Antibody mutations against a DUF3562 domain-containing protein

The target was the DUF3562 domain-containing protein of Paraherbaspirillum soli: MLNKALYTDSQDHLRHLHYIKLLAEELKRPVQEITPVYEEILMLLKEQAQIHDYLAIFVSRRVRLTFHKISQARSAGQDWRQLI

The starting antibody Fv, numbered sequentially along each chain, was: VH: EVQLVESGGGLVQPGGSLRLSCAASGYTIDYGFIHWVRQAPGKGLEWVGMIQAWNGGTRFNPNFKDRFTISADTSKNTAYLQMNSLRAEDTAVYYCATVGDSDIVFDYWGQGTLVTVSS VL: DIQMTQSPSSLSASVGDRVTITCKSSQSLYESFDEEDLLAWYQQKPGKAPKLLIYWASSLQSGVPSRFSGSGSGTDFTLTISSLQPEDFATYYCQQGYSFPLTFGQGTKVEIK

In silico complex, binder last:
């Protein structure tokens, strides 16, 4: 179940990886935990964002919101897909 | 701290060309955006265009009709505004600015560089 | 293109006054995924670069005094200064970030009475 079509090329993937690494540092979580959340949100936003140039910024904002919800006691759990 | 420093402004005759530089420090332009915004004397702010340094993609205000181009040199952490076929109405202070990591607003601006287009 | 219209073009006020500036866009700035209006307010003093005050219509930028607030949604937005201070005499601009080309209002000059 790889999201290979999610990235247009390897350079696009490296740019998104940069944002994933920044989020991991900011949120104090491993890249492995950030990545699946980031990629699911990116998949949802690719067709919806008004300014596609800002896609990584919009994805990053939503990732932060999602992990904020996960950190709340009632939202602690494995099913982050319901929180994005 | 993020700093942006514009340079390359000066006096130029109509029809001439000028290249402005926006040197960044405390901010790596590779992953972000550099925008150019100008302000004619006594007038408001006008967006000129932007570059995404990671892929060289640009967007422009249609008012400039291919007279201006934007480029970046990531090895120097610098963006450039190339202005050609300059007219008197291009006289302005030119600012560069960045977009923040969680919003699409200009959170850091340079000091501006004055371009005067005059016979 | 999204046109941004500010009112008034200028105003005179005294220290301590409540000041209200409006900004209207020619189309909605609401981004449904983020549930935010993509509108910013800037302050500019003579000879200086603009300074960001408000983003997402109502979020206060770090380091900006709490007497500044933003409100509104869709096409109608307001910047309020609850008690005008001497350092607030400046020109204020709204800016939409919803679509290219990015556009600013024409500005509102706030002057001492």
């Amino acid at each position: 179940m790889l999201n290979k079509a999610l990235y247009t090329d390897s350079q696009d993937h490296l740019r998104h990886l940069h944002y994933i690494k920044l989020l991991a540092e900011e949120l104090k979580r491993p890249v492995q935990e950030i990545t699946p959340v980031y990629e699911e949100i990116l998949m949802l936003l690719k067709e919806q964002a008004q300014i596609h140039d800002y896609l990584a910024i919009f994805v990053s904002r939503r990732v932060r919101l999602t992990f904020h919800k996960i950190s709340q006691a009632r939202s602690a759990g494995q099913d982050w897909r319901q929180l994005i | 701290e993020v700093q942006l420093v514009e340079s390359g402004g000066g006096l130029v005759q109509p029809g001439g060309s000028l290249r402005l530089s926006c040197a960044a420090s405390g901010y790596t332009i590779d992953y972000g955006f550099i925008h150019w915004v100008r302000q004619a004397p006594g007038k408001g702010l006008e967006w000129v265009g932007m570059i995404q340094a990671w892929n060289g993609g640009t967007r422009f205000n249609p008012n400039f009709k291919d007279r201006f181009t934007i480029s970046a040199d990531t090895s120097k952490n610098t963006a450039y505004l190339q202005m050609n076929s300059l007219r008197a109405e291009d006289t302005a202070v030119y600012y560069c600015a960045t977009v923040g990591d969680s919003d699409i607003v200009f959170d850091y601006w340079g000091q501006g560089t004055l371009v005067t287009v005059s016979s | 293109d999204i046109q941004m219209t500010q009112s008034p073009s200028s105003l005179s006020a005294s220290v301590g006054d409540r000041v209200t500036i409006t900004c209207k866009s020619s189309q909605s700035l609401y981004e449904s995924f983020d549930e935010e209006d993509l509108l910013a307010w800037y302050q500019q003093k003579p000879g200086k670069a603009p300074k960001l005050l408000i983003y997402w219509a109502s979020s206060l930028q770090s380091g900006v005094p709490s007497r500044f607030s933003g409100s509104g949604s869709g096409t109608d937005f307001t910047l309020t200064i609850s008690s005008l201070q001497p350092e607030d005499f400046a020109t204020y601009y709204c800016q939409q970030g919803y679509s290219f080309p990015l556009t600013f209002g024409q500005g509102t000059k706030v002057e001492i009475k």

All structures and binding changes here were computed, and none was measured.

In the first round, heavy D101Y with light Y98W and L102F was predicted to tighten binding. In CDR-H3, heavy D101 had only grazed the target, whereas tyrosine packed against the target's H18, Y19 and L22. In CDR-L3, light F102 settled against target I51 and Y54, and light W98 kept the contact with target Q50. Larger rings probably covered more nonpolar surface, though their shares could not be separated. This design became the reference, the best so far, on which further mutations were made.

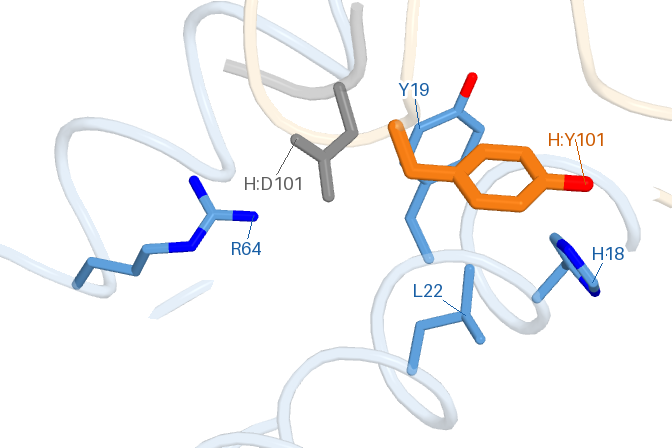
Heavy D101Y near target H18, Y19, L22 and R64, with the old side chain gray, the new one orange and target residues blue. Dashes in these pictures mark polar contacts in a single prediction; the discussion ignores those that don't recur across predictions.

With heavy W54Y and I104L plus light W56E, predicted recognition roughly equaled the reference's. Heavy Y54 kept target Q11 and R15 but lost D12, while heavy L104 added target I57 and F58. Light E56 formed a salt bridge to target R61 as light E36 lost its own. Gains and losses may have canceled, and the reference stood.

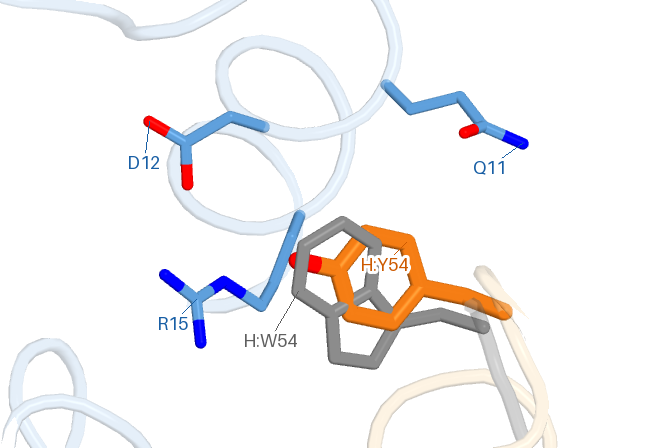
Heavy W54Y near target Q11, D12 and R15.

Heavy Y31H, S102L and I104L likely made a poorer binder. No reliable pose emerged, so the new contacts were unknown. Heavy Y31 in CDR-H1 had lain against target L14, R15 and H18, a helical surface that the smaller, more polar histidine might cover less well.

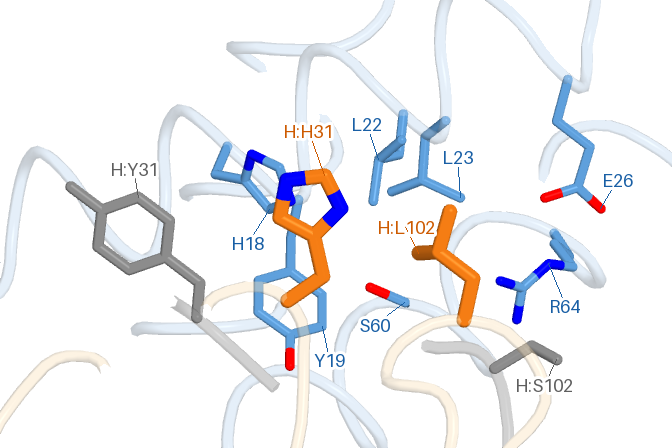
Heavy Y31H and S102L laid onto the reference's pose, near target H18, Y19, L22, E26 and R64.

The light S99T variant was predicted to bind about equally and was not kept. Both side chains only brushed target Q50 and I51, so the extra methyl apparently had little to grip.

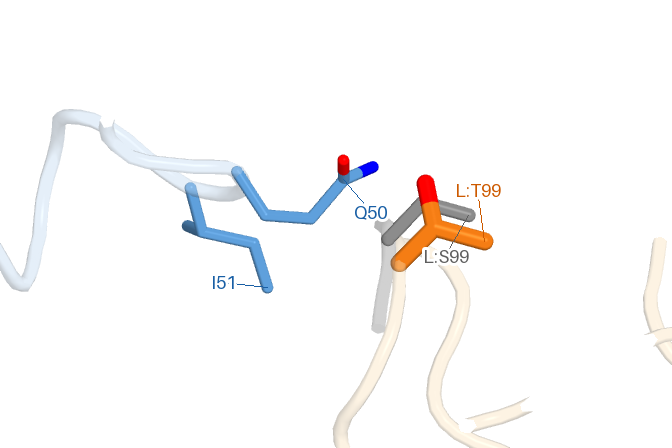
Light S99T near target Q50 and I51.

With heavy F33Y and light W98Y, the modelled interaction was weakened. Heavy Y33 still packed on target D53, Y54 and I57 and added a hydrogen bond to the D53 backbone, but heavy Q52 lost its hydrogen bond to that residue. Light Y98 still met target Q50. Either the polar exchange or the smaller ring at light 98 could have been costly.

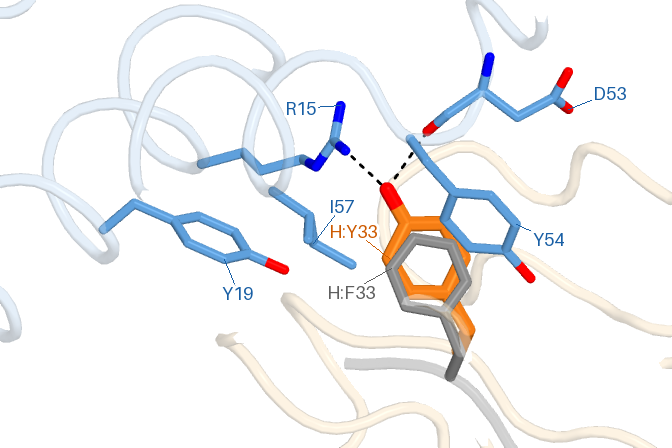
Heavy F33Y near target D53, Y54 and I57.

Heavy Q52K and S102Q with light F100K were predicted to loosen binding, and the complex could not be placed with confidence. The lysines replaced heavy Q52's hydrogen bond to target D53 and light F100's packing on target I51. Charge beside that isoleucine seemed a poor fit, though no single mutation could be blamed.

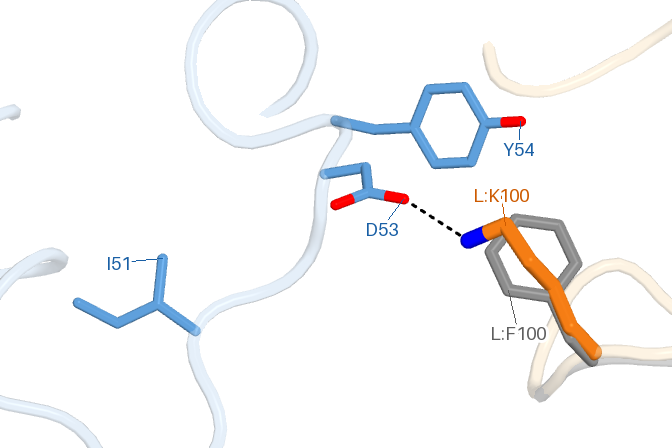
Light F100K near target I51, D53 and Y54.

With heavy I104P and light W56E, predicted recognition improved, and this became the reference. Heavy P104 packed on target F58 as well as Y54, and may have stiffened CDR-H3. In CDR-L2, light E56 gave up the tryptophan's contact with target F58 but formed a salt bridge to R61. W56E had also appeared in the neutral second round, so proline may have mattered, although that round differed at heavy 54 too.

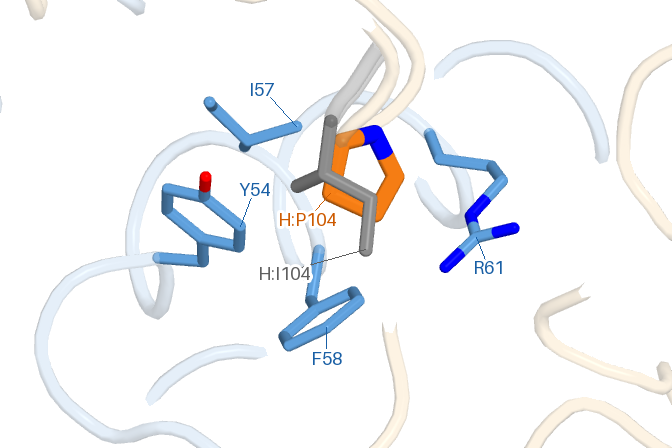
Heavy I104P near target Y54, I57, F58 and R61.

Heavy D103K alone likely made a better binder and was carried forward. The aspartate's salt bridge to target R61 disappeared, and the lysine merely grazed target I57. The gains lay next door: heavy Y101 hydrogen-bonded to target E26, while heavy S102 packed on target S60 and hydrogen-bonded to R64. Presumably the loop, released from R61, settled into a better position.

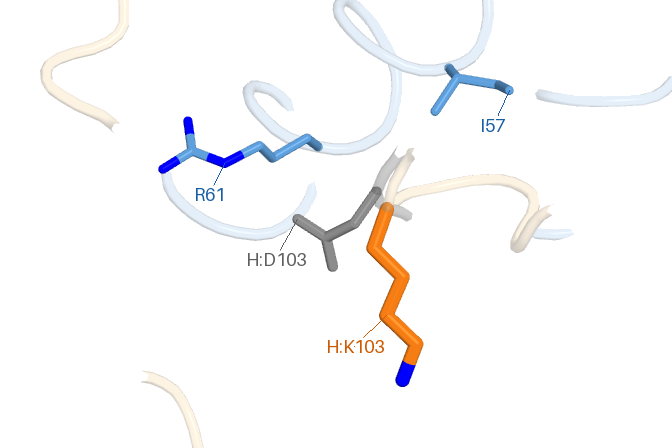
Heavy D103K near target I57 and R61.

The variant with heavy Y31H, F33W and H35L was predicted to bind far worse and gave no trustworthy pose. Heavy F33 had packed on target D53, Y54 and I57, where tryptophan may have been too bulky. Leucine could not replace heavy H35's hydrogen bond to target Y54, and Y31H again altered the ring facing the target's helix.

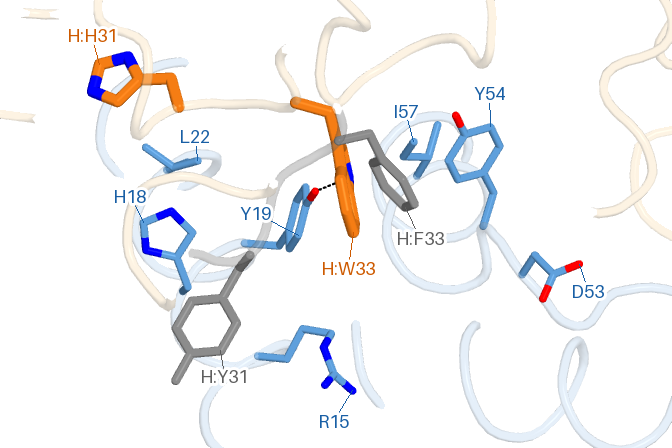
Heavy F33W and Y31H near target R15, H18, Y19, D53, Y54 and I57.

With heavy R59K and S102D plus light D34T, the computed interaction was weakened. Heavy K59 kept the salt bridge to target D53. Heavy D102, however, lost serine's hold on target S60 and R64, and heavy Y101 lost its hydrogen bond to target E26. Light T34 traded a salt bridge with target R62 for packing on F58. Even beside arginines, an added acid apparently did not replace well-placed hydrogen bonds.

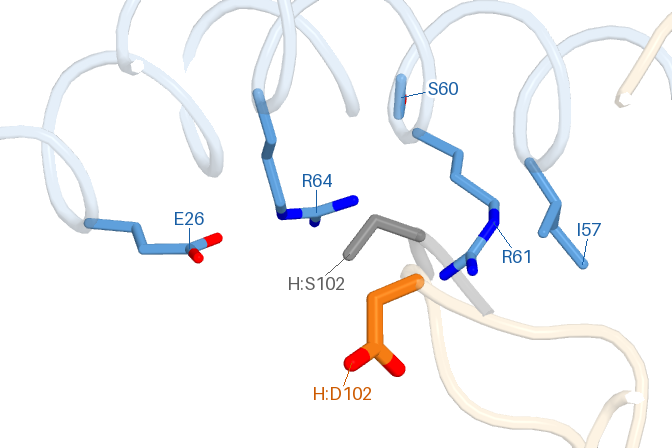
Heavy S102D near target E26, S60, R61 and R64.

Heavy Y101D with light F100Y was predicted to loosen binding greatly. Aspartate gave up the tyrosine's packing on target Y19, L22, L23 and E26, and would be expected to repel E26. Heavy S102 also slipped off target S60. Light Y100 gained a hydrogen bond to target D53 as heavy Q52 lost one. The missing ring at heavy 101 seemed the likelier cause.

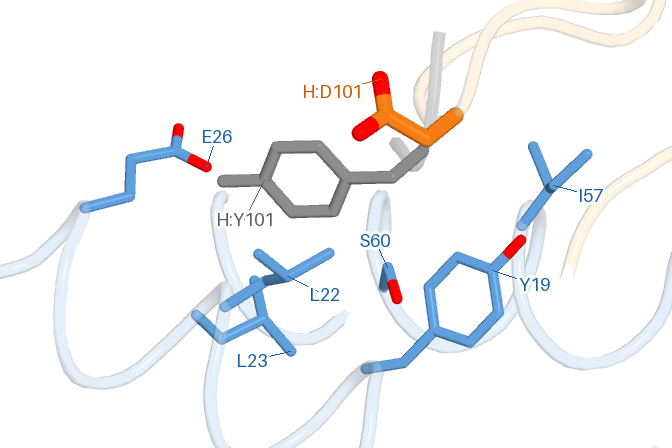
Heavy Y101D near target Y19, L22, L23 and E26.

With heavy R59Q and light W98N, predicted recognition was far poorer than the reference's. The salt bridge from heavy 59 to target D53 became a neutral hydrogen bond, and light N98 lost the packing on target Q50. Light D34's salt bridge to target R62 also went, suggesting a wider shift.

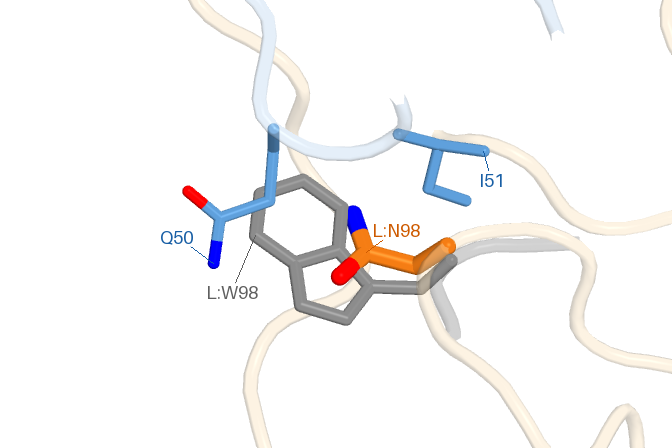
Light W98N near target Q50 and I51.

Heavy R59A alone likely made a far poorer binder. Alanine kept no stable contact where this CDR-H2 arginine had paired with target D53, and heavy Y31 lost its contact with target L14. This was the clearest evidence that the salt bridge anchored the interface.

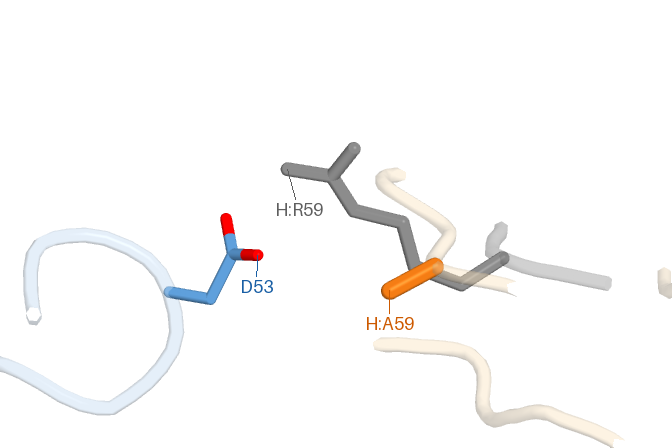
Heavy R59A near target D53.

The heavy G100D variant was expected to bind about equally, and the reference stayed. Like glycine, aspartate only skimmed target I57. Extra packing of heavy R59 on target D53 and heavy Y101 on target S60 brought no evident benefit.

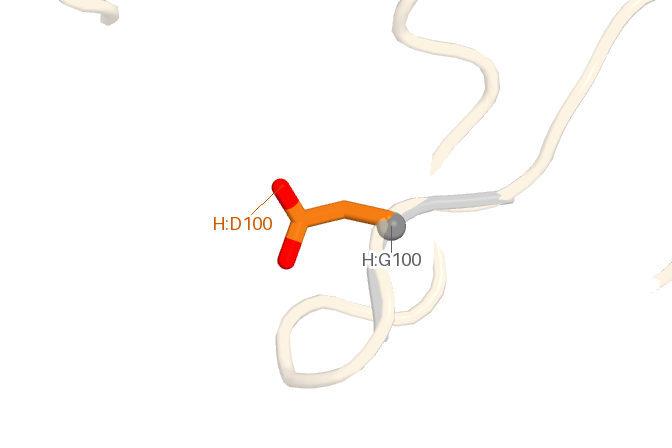
Heavy G100D, with no target residue close enough to be drawn.

With heavy Y31F and R59G plus light S99I, the modelled interaction was greatly weakened, and the pose was uncertain. Glycine removed the salt bridge to target D53, which, judging by R59A, could have sufficed. Little could therefore be learned about the other mutations.

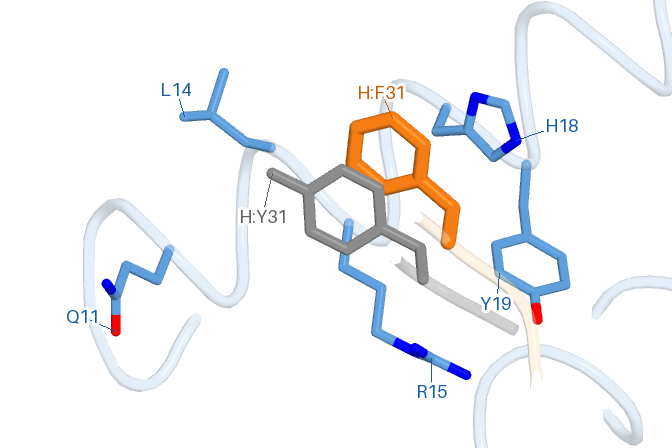
Heavy Y31F near target L14, R15, H18 and Y19.

Heavy G100F with light F33Y was predicted to loosen binding sharply. Light Y33 kept target L45 and added R62, while heavy F100 only skimmed target I57. Heavy Y101 lost target L23, and heavy S102 lost its packing on target S60 and a hydrogen bond to R64. Since aspartate had been tolerated at heavy 100, the bulky ring may have displaced the loop, though the light mutation could have contributed.

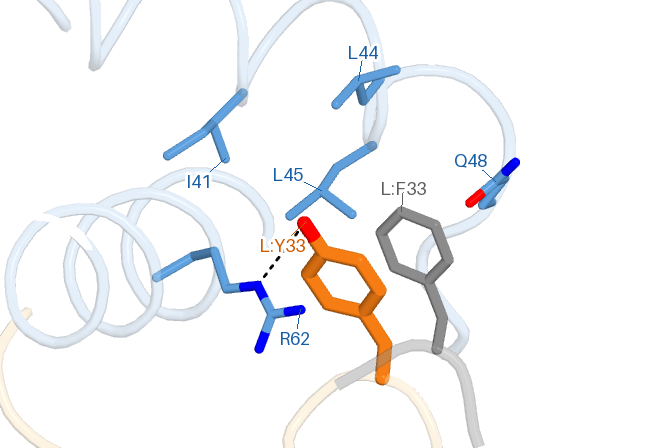
Light F33Y near target L44, L45, Q48 and R62.

The best design overall came from the eighth round and carried heavy D101Y, D103K and I104P with light W56E, Y98W and L102F. It had a confidently modelled interface and was predicted to bind far better than the start: VH: EVQLVESGGGLVQPGGSLRLSCAASGYTIDYGFIHWVRQAPGKGLEWVGMIQAWNGGTRFNPNFKDRFTISADTSKNTAYLQMNSLRAEDTAVYYCATVGYSKPVFDYWGQGTLVTVSS VL: DIQMTQSPSSLSASVGDRVTITCKSSQSLYESFDEEDLLAWYQQKPGKAPKLLIYEASSLQSGVPSRFSGSGSGTDFTLTISSLQPEDFATYYCQQGWSFPFTFGQGTKVEIK

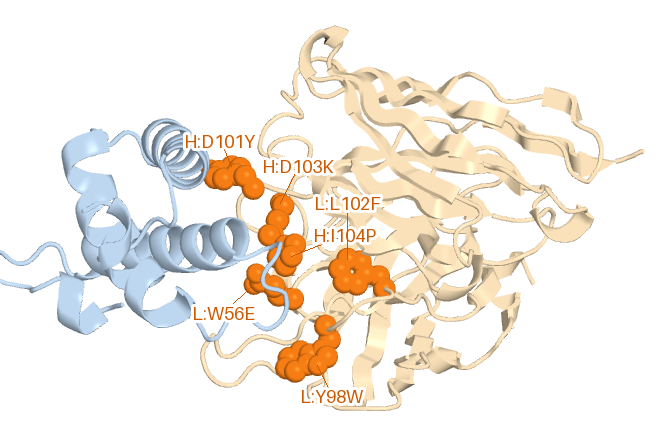
The final complex, with the target pale blue, the binder pale orange and side chains differing from the start as orange spheres.

Against this target, the predictions favored a positive charge at heavy 59, best supported as arginine, paired with target D53, with heavy Q52 hydrogen-bonding alongside. They favored tyrosines at heavy 31 and 101 against the target's helical surface from L14 to E26. Around target Q50, I51, Y54, I57 and F58, the preferred design used rings: heavy F33, H35 and P104, and light W98, F100 and F102. Acidic light D34, E36 and E56 met target R61 and R62, yet heavy 103 did better with lysine than aspartate, beside a small, hydrogen-bonding heavy S102.

The predictions argued most directly against losing the charge at heavy 59. On the weaker evidence of combined mutations, they also disfavored acids at heavy 101 or 102, a bulky ring at heavy 100, and replacing the interface aromatics with small or charged residues.